# Reading a minibinder's interface with an actinomycete transcriptional regulator

The surface that the binder covers on this actinomycete transcriptional regulator is mostly helical, with nonpolar side chains bordered by charged ones. The 74-residue binder lays two helices and their connecting loop across it.

Target: MSDDDALQVALRLKALADPARVKIMSFLFSSPVGEENSGELAATLGLTESTVSHHLSQLRKAGLVESDRRGMNVYHRPHRDAVAALCAVLDPNCCSSSRGPSRRRGARSPRQAR

Starting binder: SSDEEERELEEEERLLLSEASALMRRFLSIMDDAKKGGFDEKKKDEFLDFSESFAKLADKVEEMIEKREEEKKQ

A model of the two together, with the target as the first chain:
């Protein structure tokens, strides 16, 4: 991993190292329209707009959130490709599904068998 | 001995990246579930667990960067 990749990884991990920021990302990902304004974030999460603005600033600096001013409101959306690209940088095979529980011999059922 | 130290650092970096990738895959899965099922405040234990895991991993990556920078100064 290059020094630039390591710095980018550290930046993004630090931006997610706060439960409020993880919570903001989850709320943004759940949005039916794909974006939320600062007031809606503050109201839903029970935070002041000043606190929300600080957290969004940290997420924007890490490239995890994009923001767009429309009139008197600022709208925020998760940078979905940046989150997926972080996984791809860390593991070229990041789309491989994990194997489920052992399946080869049928079930370890209530029966048996094993 | 310098080659051996380089191999050990590369192995430590590889293990760190594997941990980071596994954590990010879990994170993406939770975000995809939120997209489908909506925001769930009852997942607050998961949010805290992720934030702590991200903090620990960030510390490890920063230590790796600091070691690289110290080696460049010598």

Every structure and outcome here is computed, and none is measured. Each variant is built on, and compared with, the best design so far, called the reference. Mutations are always in the binder.

## Helix 2 and the loop

Q: Binder F47 lies against target V22, K23 and S26, while S51 meets target A17, D18 and P19. What do F47Q and S51A do together?

A: The modelled interface deteriorates. Q47 loses target S26 and A51 loses A17. Reduced coverage of this patch may be responsible, but the paired mutations cannot be judged separately here.

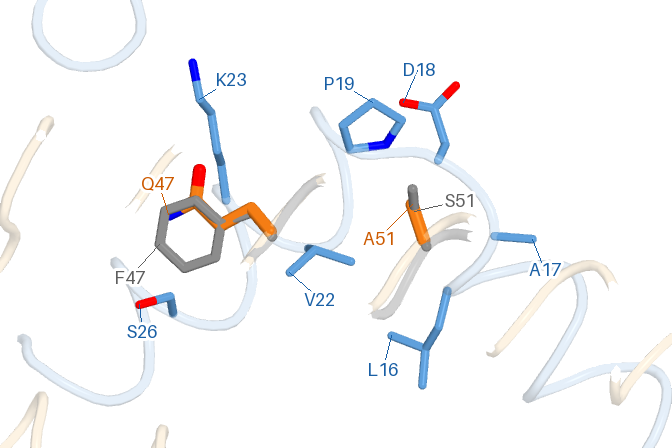
F47Q and S51A near target A17, P19, V22 and K23, with old side chains gray, new ones orange and target residues blue. Only one of the repeated predictions is pictured each time, with dashes for its possible hydrogen bonds; some don't hold up in repeat predictions, and the text doesn't count them.

Q: Binder E41, in the loop, forms a salt bridge with target K23, which F47 also touches. How does E41Q with F47K fare?

A: It is strongly disfavored by the calculation, and no reliable placement emerges. Removing a negative charge and adding a positive one near target K23 plausibly causes repulsion, on top of losing the ring.

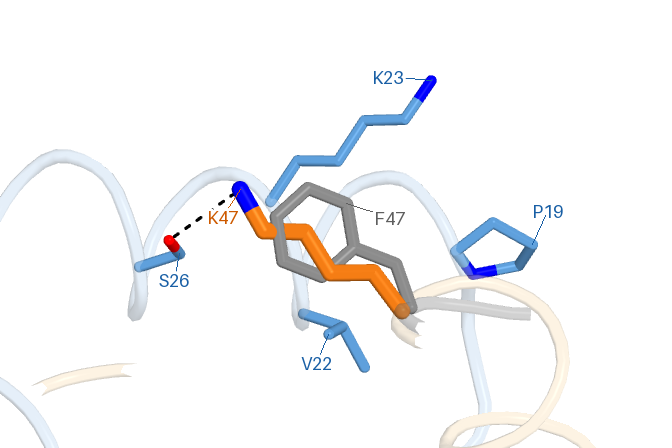
F47K beside target P19, V22, K23 and S26.

## Nonpolar contacts along the helices

Q: Binder L28 touches target V83 and C87, and M64 touches target M1. What follows from L28E with M64E?

A: The variant is less likely to bind, by the model, and its position is uncertain. Charged glutamates probably suit these nonpolar neighbors poorly, though either mutation could be responsible.

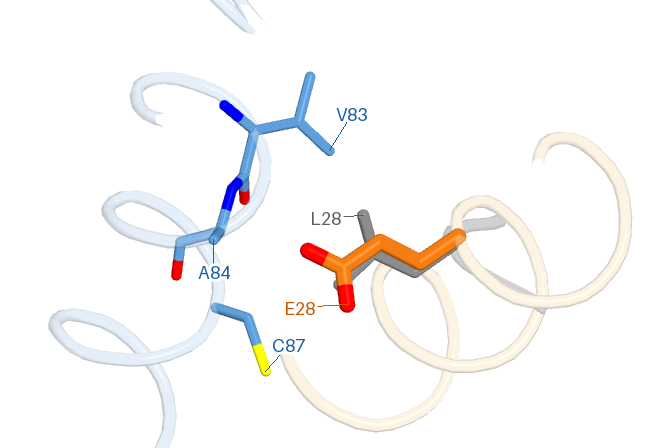
L28E near target V83, A84 and C87.

Q: Binder L17 contacts target M1, and M24 rests on target L86 and C87. What about L17I with M24L?

A: The score is about level, so the reference stays. I17 meets target L90 instead of M1, L24 keeps both partners, and binder L28 loses target C87. Similar nonpolar side chains seem interchangeable here.

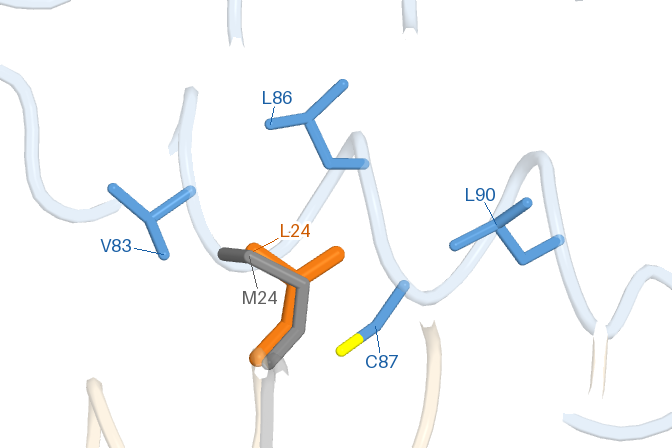
M24L among target V83, L86, C87 and L90.

Q: Binder A20 sits against target L90. What happens with A20G?

A: The modelled interface improves, and this becomes the reference. G20 only grazes target L90, which binder L17 now reaches, while R25 loses target C94. Removing the methyl group may let the helix settle differently, but the contacts offer no clear explanation.

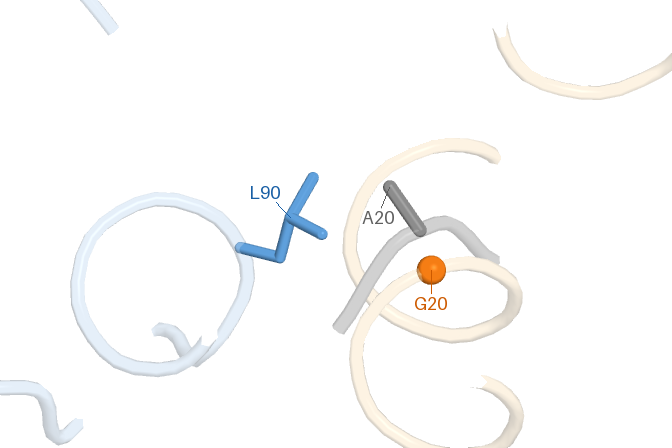
A20G next to target L90.

## The face of helix 2

Q: Binder F47 still covers target V22, K23 and S26. What does F47Q do alone?

A: This variant is inferior by the score. Q47 retains target V22 and K23 but loses S26. A flexible, polar amide probably covers the valine and the lysine's carbon chain less well than a broad ring.

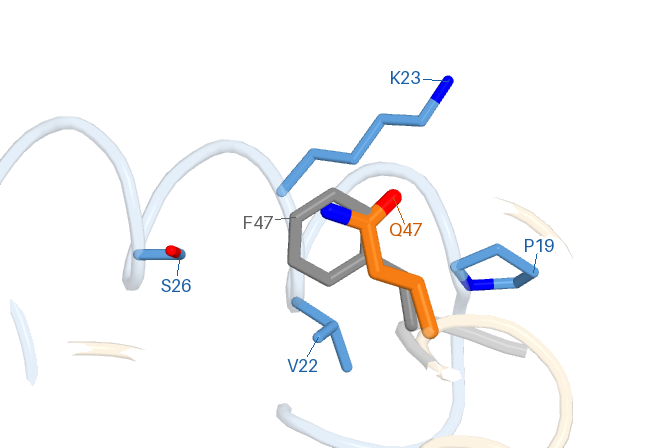
F47Q facing target P19, V22, K23 and S26.

Q: Binder A58 touches target L13. How does the calculation treat A58L?

A: It strongly disfavors the mutation and finds no dependable arrangement of the complex. The helices likely approach too closely here to admit leucine.

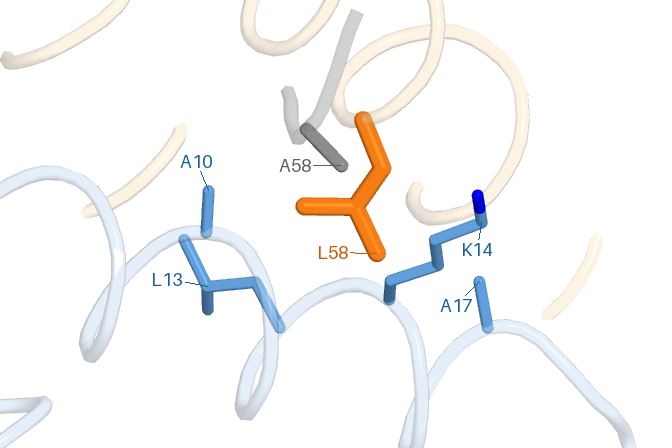
A58L near target A10, L13, K14 and A17.

Q: Binder S51 meets target A17, D18 and P19. What is the effect of S51A by itself?

A: The modelled interface is essentially unchanged, and the mutation is not kept. Alanine preserves those contacts, so the hydroxyl seems dispensable. This points to F47Q as the cause of their earlier joint decline.

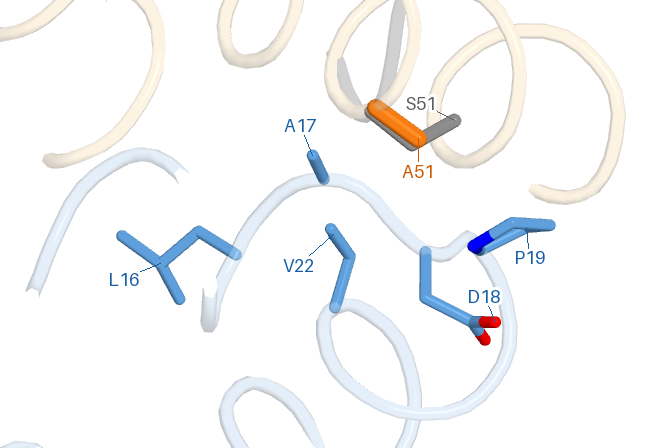
S51A beside target A17, D18 and P19.

## The end of helix 1 and the middle of helix 2

Q: Binder K36 has no lasting contact with the target. What does K36R do?

A: The calculation has no real preference, and the reference stands. R36 also lacks a steady partner, although binder F39 gains target T44. Exchanging positive side chains outside the interface presumably matters little.

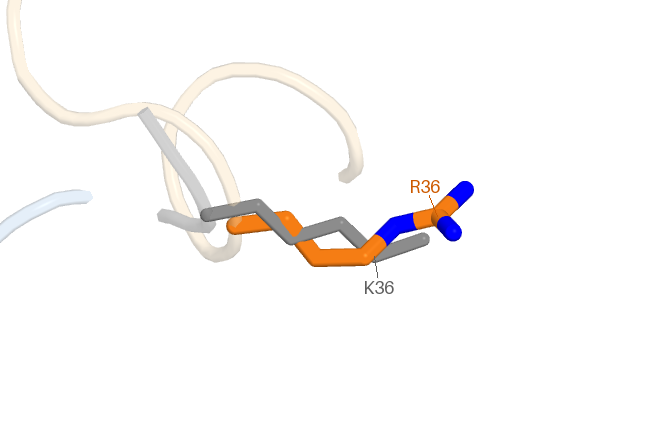
K36R, with no target residue near enough to be drawn.

Q: Binder M31 touches target S26 and F29, and F54 nestles among target L13, L16, A17 and V22. What comes of M31A with F54D?

A: The variant is much less likely to bind, by the model. The binder shifts, A31 keeps only target F29, and D54 has no stable contact. Aspartate is a poor chemical match for that nonpolar pocket, though shortening M31 may also contribute.

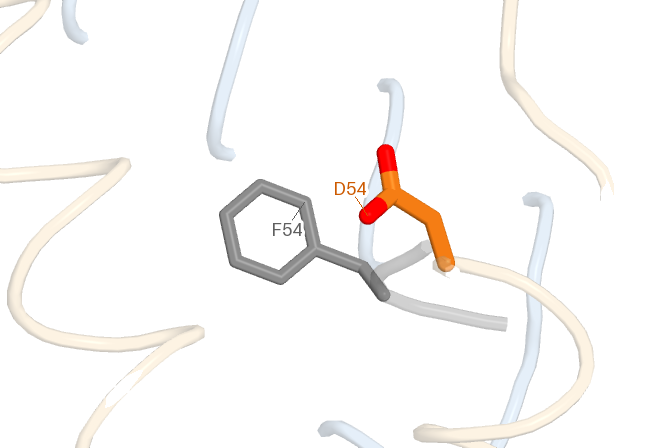
F54D, with the reference binder superimposed on the variant's pose and no target residue near enough to be drawn.

Q: Neither binder I30 nor K36 touches the target consistently. How does I30F with K36R compare?

A: It is superior by the score, and both mutations enter the reference. F30 brushes target S26, R36 remains unpartnered, and binder K35 gains target S30. Binder F47 loses target S26, and E62 its close fit against target K14. Since K36R alone was neutral, I30F probably drives the gain, though the contacts do not show how.

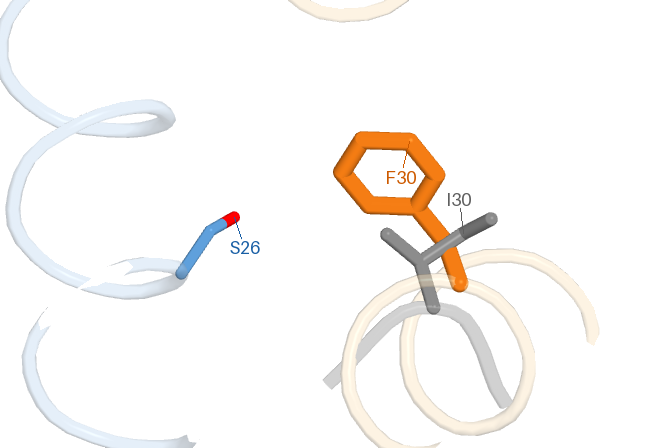
I30F beside target S26.

## Along helix 2 and across to helix 1

Q: Binder F47 now covers target P19, V22 and K23, while S51 meets target A17, D18 and P19. How do F47Q and S51A fare in this setting?

A: The pair is disfavored by the calculation. A51 keeps its partners, but Q47 loses target P19, and binder M31 and K35 lose target S26 and S30, respectively. The missing ring is again the likely cause.

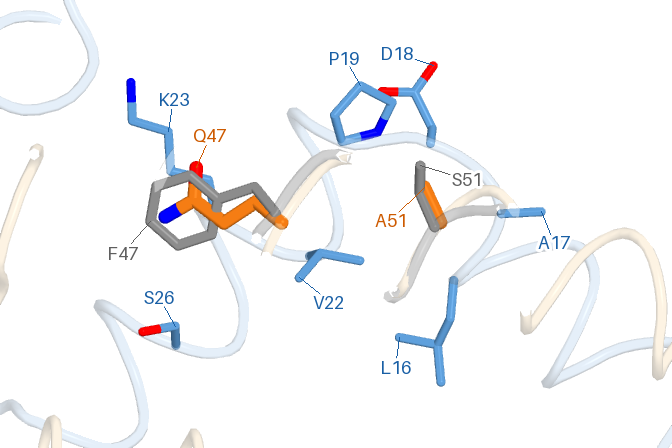
F47Q and S51A near target A17, P19, V22 and K23.

Q: Binder V61 touches target A6 and A10, and F47 touches target P19, V22 and K23. What results from F47Q with V61I?

A: The modelled interface deteriorates. I61 adds target V9, but Q47 gives up P19, and binder A58 loses target L13. F47Q could account for the decline, leaving isoleucine's own effect unknown.

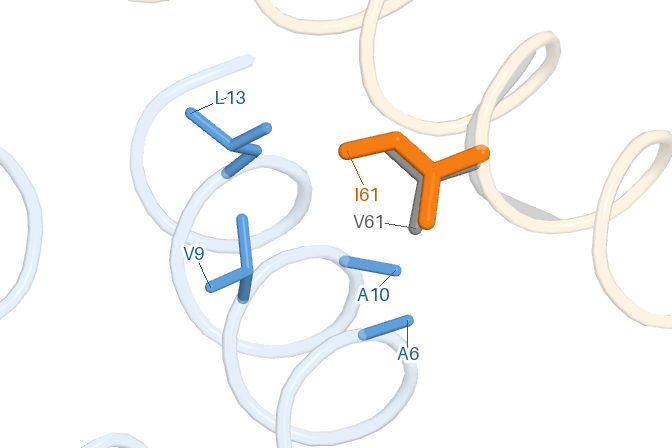
V61I among target A6, V9, A10 and L13.

Q: Binder R25 forms a salt bridge with target D91, and F54 fills the pocket of target L13, L16, A17 and V22. What do R25Y and F54H do?

A: The variant is far inferior by the score, with no trustworthy binding position. Tyrosine cannot replace the charge pair, and histidine is more polar than phenylalanine. Either change, or both, could explain the result.

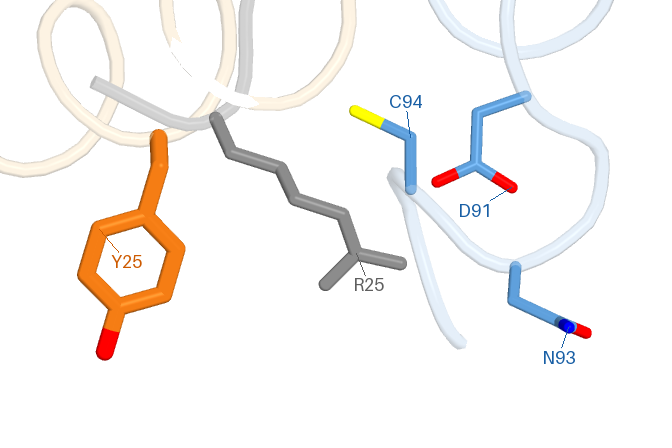
R25Y near target D91, N93 and C94, with the variant superimposed on the reference's pose.

## The loop and its neighbors

Q: Binder F39 lies among target K23, S26, F27 and L45, and V61 against target A6 and A10. How does F39Y with V61I fare?

A: The combination is less likely to bind, by the model. Y39 trades target K23 for T44, I61 adds target V9, and binder M64 loses target M1. The hydroxyl may disturb the loop's fit, but this pair cannot establish that.

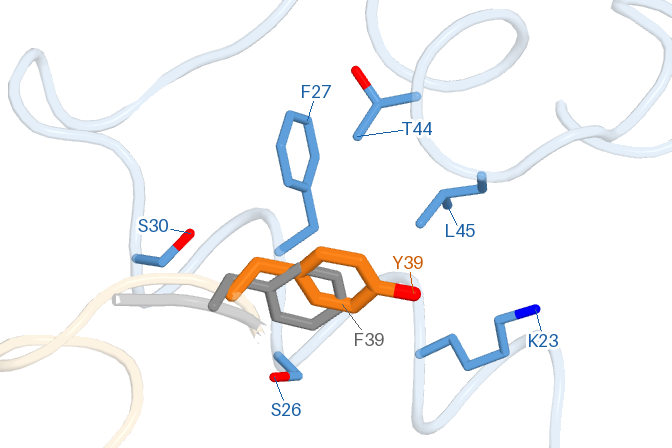
F39Y among target K23, S26, F27, T44 and L45.

Q: With F30 and R36 in place, binder F47 touches target P19, V22 and K23. What does F47Q alone do now?

A: The calculation disfavors it. Q47 loses target P19, and binder F39 loses target S26. The ring's advantage, probably broader nonpolar coverage, persists in this reference.

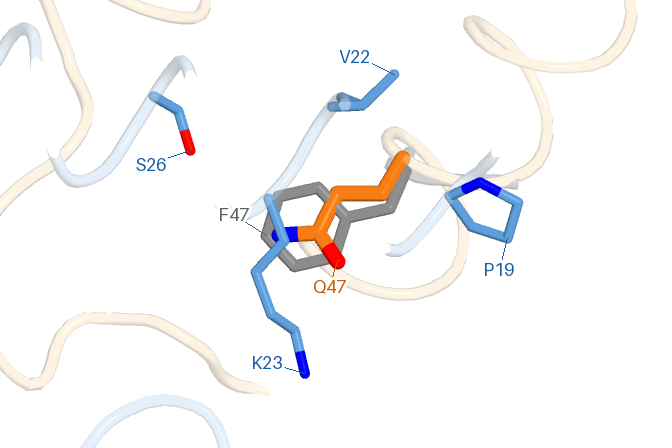
F47Q near target P19, V22, K23 and S26.

Q: Binder F39 contacts target K23, S26, F27 and L45. What is the effect of F39Y on its own?

A: The modelled interface deteriorates. Y39 holds only target F27. Both tyrosine variants lose target K23, suggesting that the added hydroxyl changes how the ring sits.

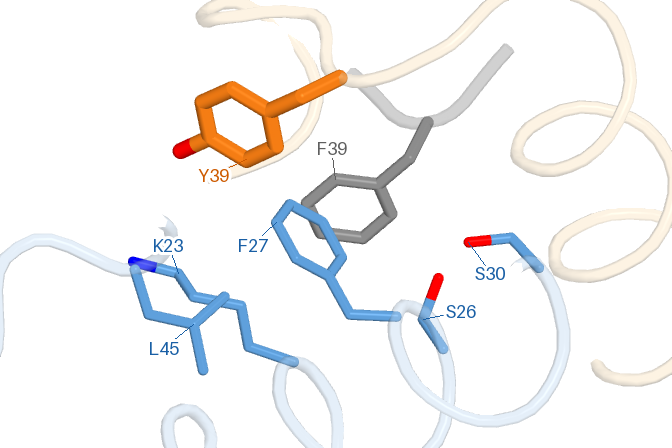
F39Y beside target K23, S26, F27 and L45.

## What this target wants

The best design carries A20G, I30F and K36R. It is far superior to the start by the score, and its interface is predicted with confidence.

Final binder: SSDEEERELEEEERLLLSEGSALMRRFLSFMDDAKRGGFDEKKKDEFLDFSESFAKLADKVEEMIEKREEEKKQ

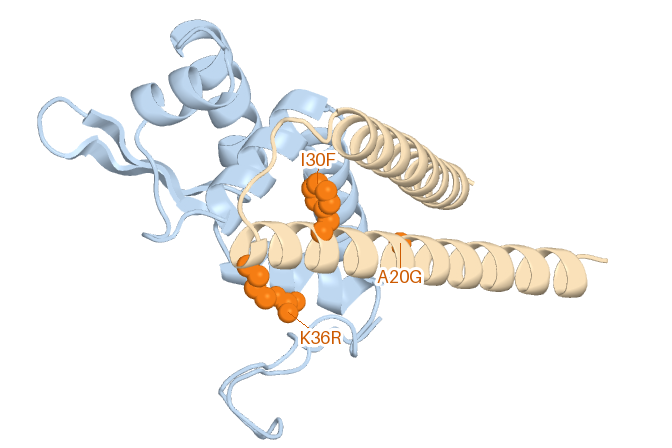
The final complex, with the target pale blue, the binder pale orange and side chains that differ from the start as orange spheres.

The predictions favor phenylalanine at binder position 39, against target F27 and L45, and at 47, over target P19, V22 and K23. They favor a small residue at 58, facing target L13, and glycine over alanine at 20. Phenylalanine at 30 appears helpful, while serine or alanine serves at 51 and lysine or arginine at 36.

Paired mutations give less certain support for keeping binder F54 in the target's L13 pocket, nonpolar side chains at 24, 28, 31 and 64, and R25 opposite target D91. Binder R68 and K72 form salt bridges with target D3, but their importance is untested.

The calculations argue against bulk at 58, tyrosine at 39, polar replacements at 47 and, more tentatively, polar or charged groups at 54 and the other nonpolar contacts.